Biochemist: Which surface of the target does this minibinder cover? The target is a helix-turn-helix transcriptional regulator from Clostridioides, or possibly one domain of it, and the binder has 94 residues.

Target sequence: MNLDRLKELRESRGYTQQMLSTYINMSTSTYNDKEKGKTSFKIEELEKIAKLLKFTKEEIFELLDLD

Starting binder: SWADKLSKQEAKSELRKGADAIKKGGKRSEEIISRLRKVFKKYNLSDRRLEKLVEKLRKASDEEIDQIVALFVYVFGGSEFLRDILVEVKKAVN

Predicted starting complex, target first:
Amino acid sequence: MNLDRLKELRESRGYTQQMLSTYINMSTSTYNDKEKGKTSFKIEELEKIAKLLKFTKEEIFELLDLD
Amino acid sequence: SWADKLSKQEAKSELRKGADAIKKGGKRSEEIISRLRKVFKKYNLSDRRLEKLVEKLRKASDEEIDQIVALFVYVFGGSEFLRDILVEVKKAVN
Repeated sequence: MNLDRLKELRESRGYTQQMLSTYINMSTSTYNDKEKGKTSFKIEELEKIAKLLKFTKEEIFELLDLD
Repeated sequence: SWADKLSKQEAKSELRKGADAIKKGGKRSEEIISRLRKVFKKYNLSDRRLEKLVEKLRKASDEEIDQIVALFVYVFGGSEFLRDILVEVKKAVN
């Protein structure tokens, strides 16, 4: 997944890492590791992020490098 | 259709089978790609996007494929696009 684009989408929508980590029920440190690519997001975590950030179809293509 | 009755988890499982077949390459992979090209065309998605998806799946780890499949089902779930993808994948994998 394009993690740089994920960070851009999160920031552009005004969400901090703390806000996302709280929403998906993990520590902010754990979220930071995942957003930097040190560890992988679980499927359920990605689904929650997609719901919160309301990814569009085109944004999903961008996150998958299919644009 | 059969695809309309699938749970999200079942849809992910079926897409994963298609992704694994594409990753392996060969005749089955080419059949899946040919079938998906027709679906992409129906929904005004370019051959370039399909080519990028194929390339990405072939380079992806198991974790990355699971991420791709999960996001696809989440965003396209309930759509005719995902239904048509699932139908064509099922035909090619079986």

Structural biologist: It covers the helices and loops toward the C-terminal end of the target sequence, where hydrophobic and charged side chains lie together. All the structures and binding effects here come from computation rather than measurement. Each variant is compared with the reference, the best design so far, which is initially the starting binder.

Biochemist: Does Leu53→Tyr in the binder bring about stronger binding than the reference?

Structural biologist: No, predicted binding weakens. In helix 3, leucine and tyrosine both rest against target Leu66. Binder Arg49 gains a hydrogen bond to that residue's backbone, while binder Tyr74 loses contact with target Glu47. The larger, more polar ring may fit less comfortably, so leucine stays.

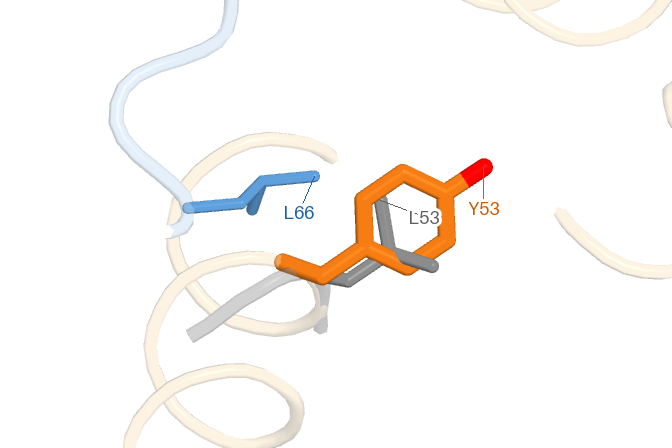
Leu53→Tyr beside target Leu66, with the old side chain gray, the new one orange and target residues blue. Each close-up shows one of several predicted models, with close polar atoms joined by dashes; the text goes by what most predictions agree on, which may be fewer bonds.

Biochemist: Does Lys56→Trp with Gln67→Ser improve binding, or is the pair a liability?

Structural biologist: It's a predicted liability. In the reference, binder Lys56 in helix 3 touches target Leu64 and hydrogen-bonds to its backbone, while binder Gln67 in helix 4 meets target Leu46. The variant cannot be placed reliably on the target, so its contacts are unknown, and neither substitution can be blamed alone.

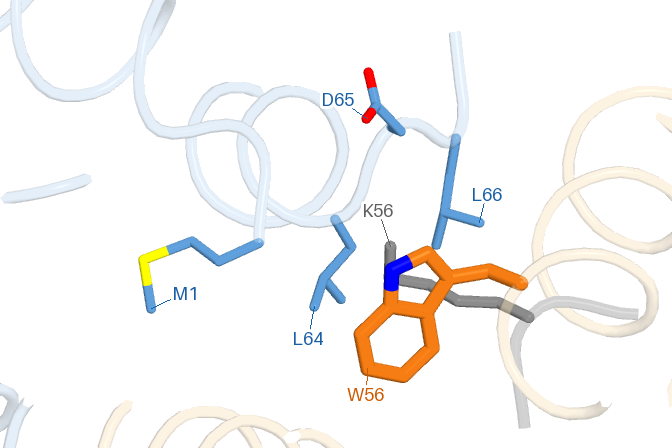
Lys56→Trp with target Met1, Leu64, Asp65 and Leu66.

Biochemist: In your view, does Val75→Trp make the binder stick better?

Structural biologist: No, modelled binding stays roughly where it is. Valine in helix 4 contacts target Ile60. Tryptophan also reaches target Met1, Ala50, Leu63 and Leu64, and hydrogen-bonds to the backbone of target Leu46. But neighbouring contacts rearrange, with binder Ile68 losing target Leu64, for example. The gains and losses may cancel, and valine is kept.

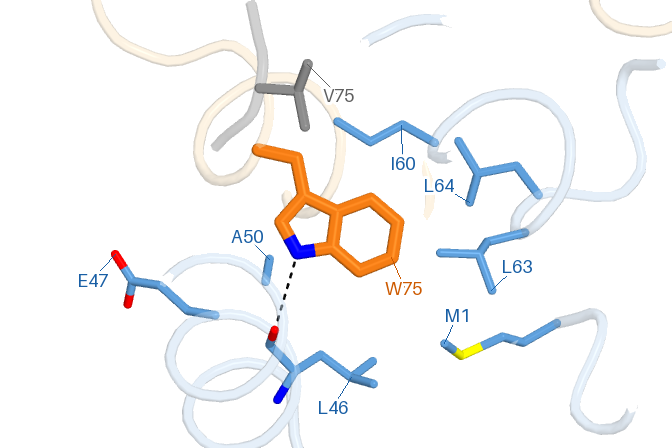
Val75→Trp among target residues including Leu46, Ala50, Ile60 and Leu64.

Biochemist: Would you expect Phe40→Trp with Val87→Ile to help the binder engage the target?

Structural biologist: No, predicted engagement seems unaffected. Binder Phe40 in helix 2 has no lasting target contact in the reference, and tryptophan only grazes target Phe61. Position 87 in helix 5 makes no stable contact with either side chain. The extra bulk apparently adds little to the interface, and the reference stands.

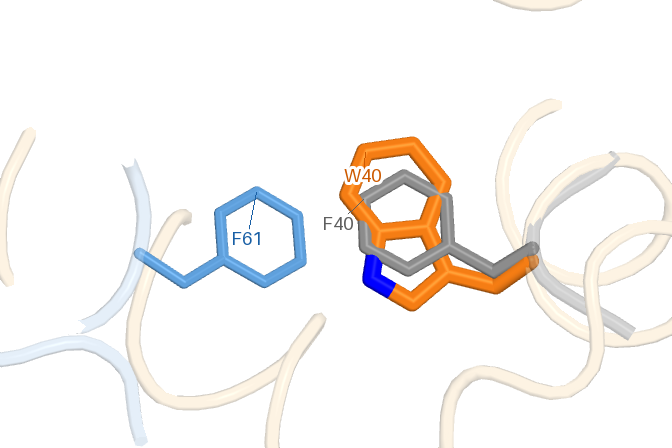
Phe40→Trp near target Phe61, with the old binder superimposed on the new pose.

Biochemist: Do Lys12→Tyr and Phe76→Tyr make the binder stickier?

Structural biologist: No, it is computed to be about equally sticky. Position 12 in helix 1 trades a salt bridge with target Glu47 for packing against target Ile43. In helix 4, the new Tyr76 still lies against target Lys57 and adds a hydrogen bond to its backbone. The substitutions could be individually neutral or offsetting, and neither is adopted.

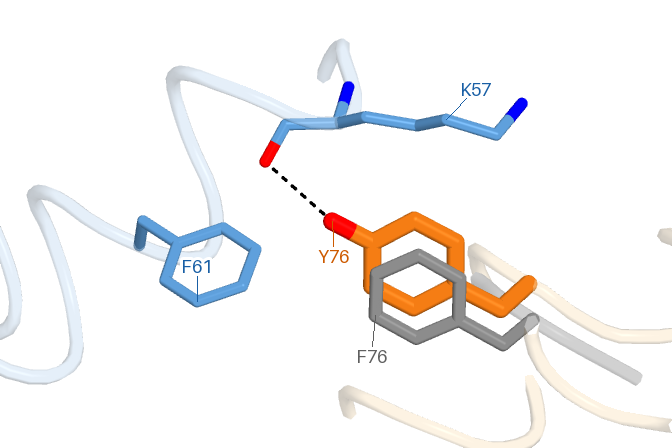
Phe76→Tyr with target Lys57 and Phe61.

Biochemist: Is binding preserved, improved or reduced following Tyr74→Gln?

Structural biologist: Greatly improved, in the prediction. Tyrosine in helix 4 lies across target Glu47, Ala50 and Lys51, whereas glutamine only brushes them. Meanwhile binder Ala70 gains contact with target Glu47, and binder Arg49 hydrogen-bonds to the backbone of target Leu66. A slimmer, flexible polar side chain may suit this charged patch and let the binder settle better. This variant becomes the reference.

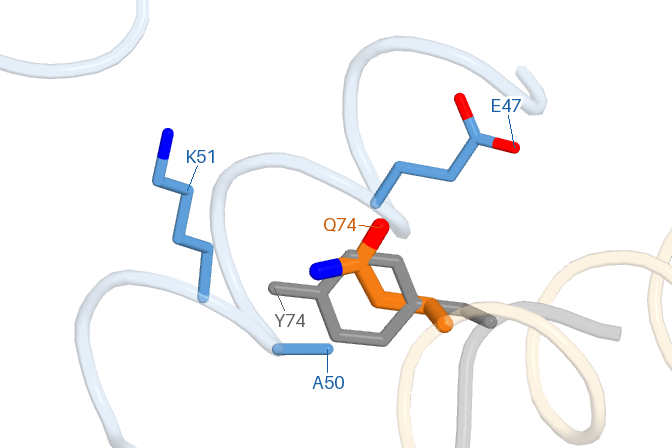
Tyr74→Gln with target Glu47, Ala50 and Lys51.

Biochemist: Do Glu14→Ile and Leu86→Ile give stronger binding than that new reference?

Structural biologist: No, computed binding weakens, so both are set aside. These positions, in helices 1 and 5, have no persistent target contact before or after. Binder Arg49 loses its hydrogen bond to target Leu66, but the contacts don't explain how the substitutions would cause that.

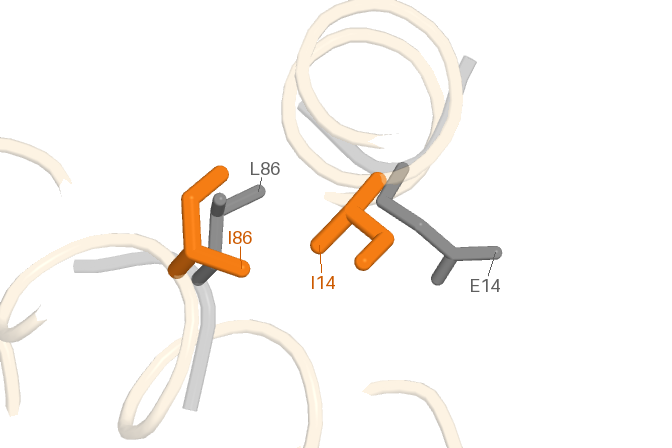
Glu14→Ile and Leu86→Ile, with no target residue close enough to draw.

Biochemist: Is Asp66→Ile with Leu71→Glu an improvement or a liability?

Structural biologist: A severe liability, as modelled. In the reference's helix 4, Asp66 touches target Ile43 and Leu71 sits against target Ile60. The variant has no dependable bound arrangement. Burying a glutamate's charge against a hydrophobic surface would plausibly be costly, though its effect cannot be separated from that of the other substitution.

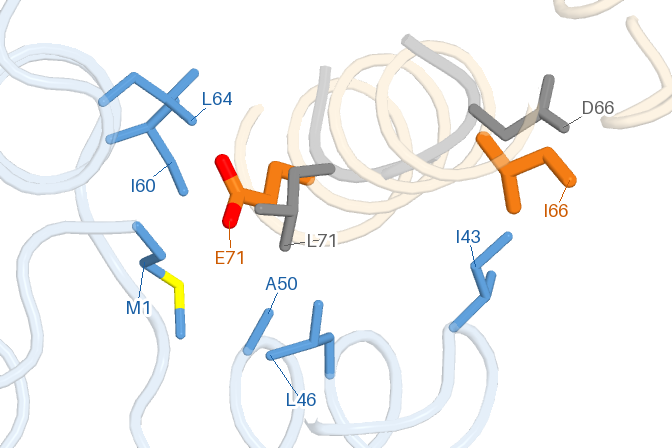
Leu71→Glu and Asp66→Ile, with the variant laid onto the earlier pose near target Ile43, Leu46, Ile60 and Leu64.

Biochemist: Does Phe72→Leu make the binder hold on better?

Structural biologist: No, predicted binding hardly moves. Phenylalanine in helix 4 contacts target Ile60 and Leu64, while leucine just skims the latter. Binder Phe76 picks up contact with target Ile60, which may compensate. The reference keeps Phe72.

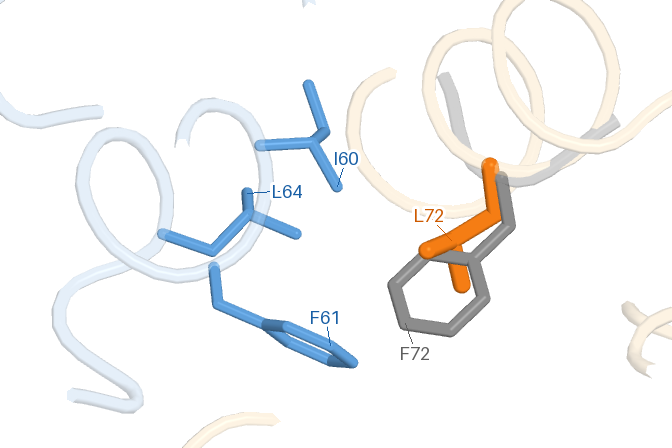
Phe72→Leu with target Ile60, Phe61 and Leu64.

Biochemist: Would you expect Phe76→Tyr on its own to help engagement?

Structural biologist: No, modelled engagement seems unaffected. Both rings lie against target Lys57 and Phe61, and tyrosine again hydrogen-bonds to that lysine's backbone. Binder Arg49, however, loses its bond to target Leu66. The new hydrogen bond may merely repay that loss or the cost of taking the hydroxyl out of water. The reference is unchanged.

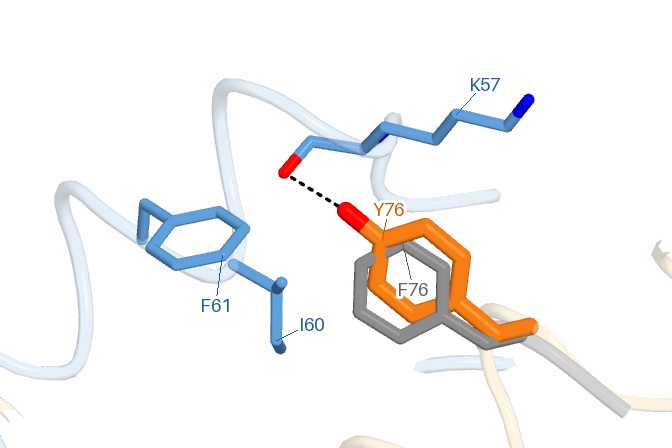
Phe76→Tyr with target Lys57, Ile60 and Phe61.

Biochemist: Do Leu45→Val and Leu71→Val make the binder stickier?

Structural biologist: No, it is predicted to be far less sticky, and the pair is dropped. Binder position 45, in a loop, keeps target Phe61 and adds target Lys57, while position 71 still touches target Ile60. Those contacts don't account for so large a fall. Valine might fill the space at 71 poorly, and it favors helices less than leucine does, but neither substitution is isolated here.

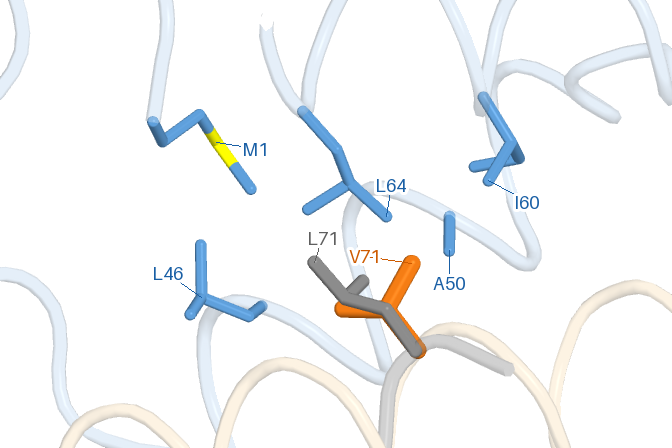
Leu71→Val among target residues including Leu46, Ile60 and Leu64.

Biochemist: Following Arg49→Trp, is binding preserved, improved or reduced?

Structural biologist: Sharply reduced, by prediction. This helix 3 arginine forms a salt bridge with target Glu58, leans on target Phe61 and hydrogen-bonds to the backbone of target Leu66. Tryptophan retains only the packing. The site seems to need arginine's charge and far-reaching hydrogen-bond donors, so arginine stays.

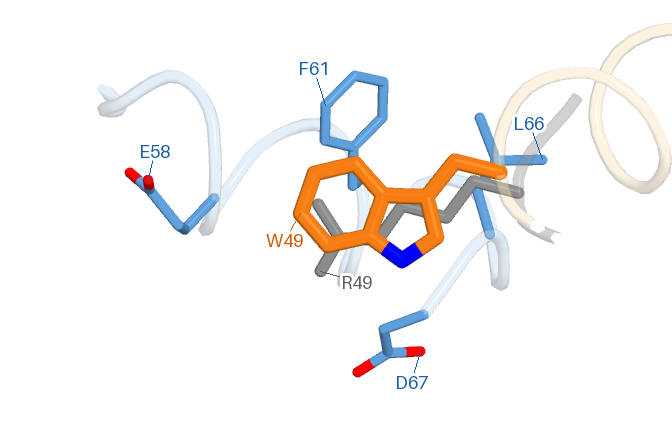
Arg49→Trp with target Glu58, Phe61, Leu66 and Asp67.

Biochemist: Does Phe76→Leu bring about stronger binding than the reference?

Structural biologist: Yes, stronger binding is predicted. Leucine keeps the contact with target Lys57 but gives up target Phe61, which binder Phe40 now meets. Binder Val75 also gains target Thr56, and binder Phe81 gains target Lys57. A smaller hydrophobic side chain may let its neighbours close in. Leu76 joins Gln74 in the reference.

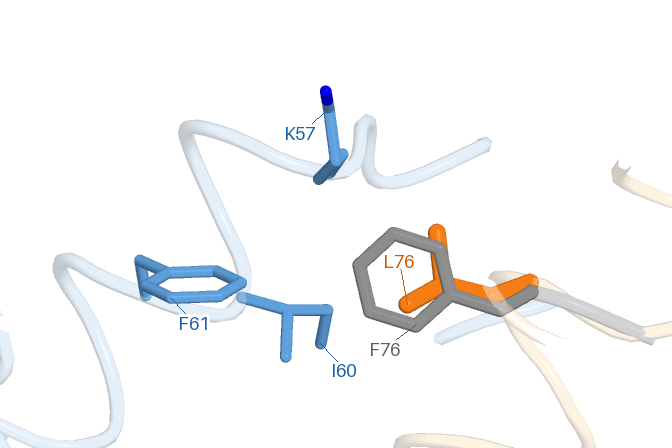
Phe76→Leu with target Lys57, Ile60 and Phe61.

Biochemist: Does Leu76→Asp improve binding, or is it a liability?

Structural biologist: It's a large computed liability. Leucine rests against target Lys57, but aspartate finds no stable partner, despite that lysine's opposite charge. The salt bridge from binder Lys12 to target Glu47 also goes, as does the contact of binder Phe40 with target Phe61. Since phenylalanine and tyrosine are tolerated too, the position probably needs nonpolar surface against the lysine's carbon chain. Leucine remains.

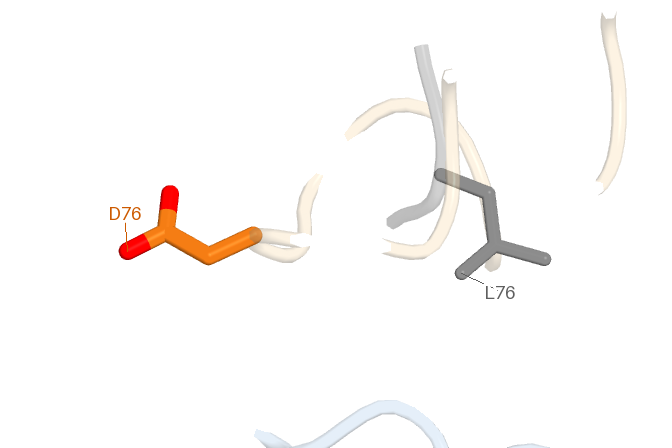
Leu76→Asp, with the old binder superimposed on the new pose and no target residue close enough to draw.

Biochemist: What is your view of Leu45→Val with Gln67→Ile: does the binder stick better?

Structural biologist: Yes, predicted binding improves. Binder Gln67 touches target Leu46 and hydrogen-bonds to the backbone of target Phe41. Isoleucine gives up that bond and nestles against target Ile43 and Leu46, a plausible hydrophobic match. Binder Val45 keeps target Phe61 and adds target Lys57. Elsewhere, the backbone of binder Tyr43 hydrogen-bonds to that lysine, and binder Arg49 gains a salt bridge with target Asp67.

Both substitutions enter the reference, and neither can take sole credit. Because Val45 is acceptable here, Leu71→Val looks the likelier culprit in the earlier pair, although the backgrounds differ.

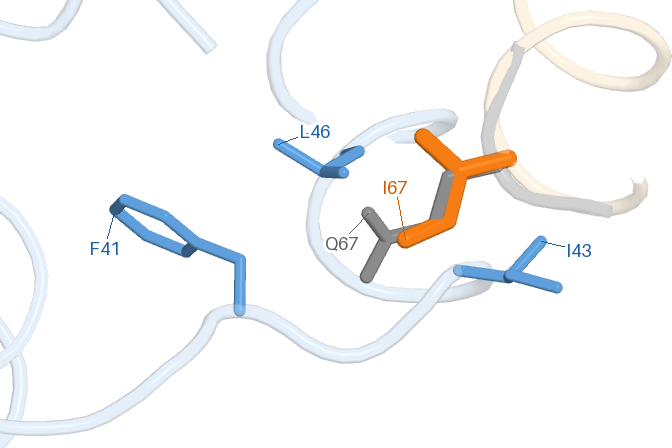
Gln67→Ile with target Phe41, Ile43 and Leu46.

Biochemist: Would you expect Glu14→Ile alone to help the binder engage?

Structural biologist: No, computed engagement seems unaffected, and glutamate stays. Neither side chain holds a contact with the target. This hints that the earlier loss alongside Leu86→Ile comes from that substitution or from the combination, though again the reference differs.

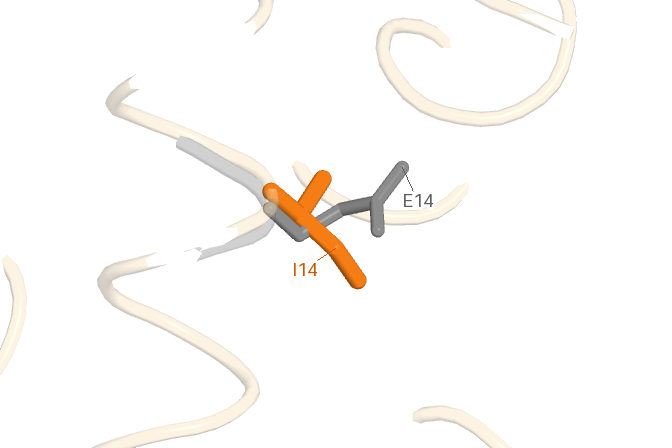
Glu14→Ile, with no target residue near enough to be shown.

Biochemist: Which design comes out best overall?

Structural biologist: The one carrying Leu45→Val, Gln67→Ile, Tyr74→Gln and Phe76→Leu. It is predicted to bind far better than the starting binder, and its interface is modelled with confidence.

Its sequence is: SWADKLSKQEAKSELRKGADAIKKGGKRSEEIISRLRKVFKKYNVSDRRLEKLVEKLRKASDEEIDIIVALFVQVLGGSEFLRDILVEVKKAVN

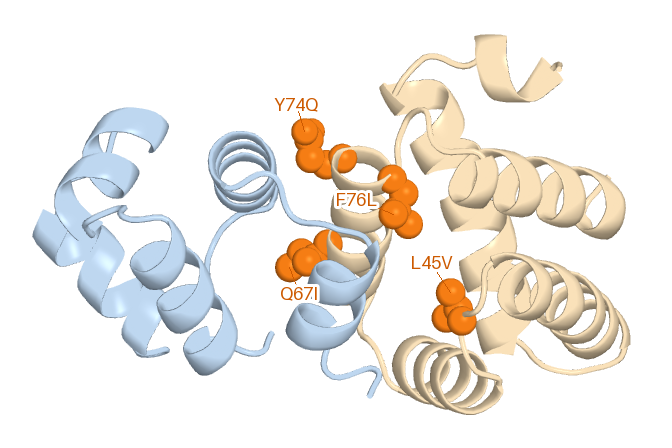
The whole final complex, with the target pale blue, the binder pale orange and side chains that differ from the start as orange spheres.

Biochemist: So what does this target want from a binder?

Structural biologist: The predictions favor a hydrophobic face on binder helix 4, with Ile67 against target Ile43 and Leu46, Leu71 against target Leu46 and Ile60, and Leu76 along target Lys57. Binder positions 72 and 75 extend that face and tolerate some change in size, while binder Phe40, Val45 and Phe81 gather around target Phe61.

They also favor polar side chains around that patch. Binder Arg49 pairs with target Glu58 and Asp67, binder Lys52 and Lys56 hydrogen-bond to the target's C-terminal backbone, and binder Lys12 and Gln74 meet target Glu47.

On the binder, they argue against tyrosine at 53 or 74, tryptophan at 49, aspartate at 76 and, less certainly, a shorter or charged residue at 71. A bigger side chain that touches more of the target is no guarantee of better predicted binding, so judge each one by what happens to its neighbours as well.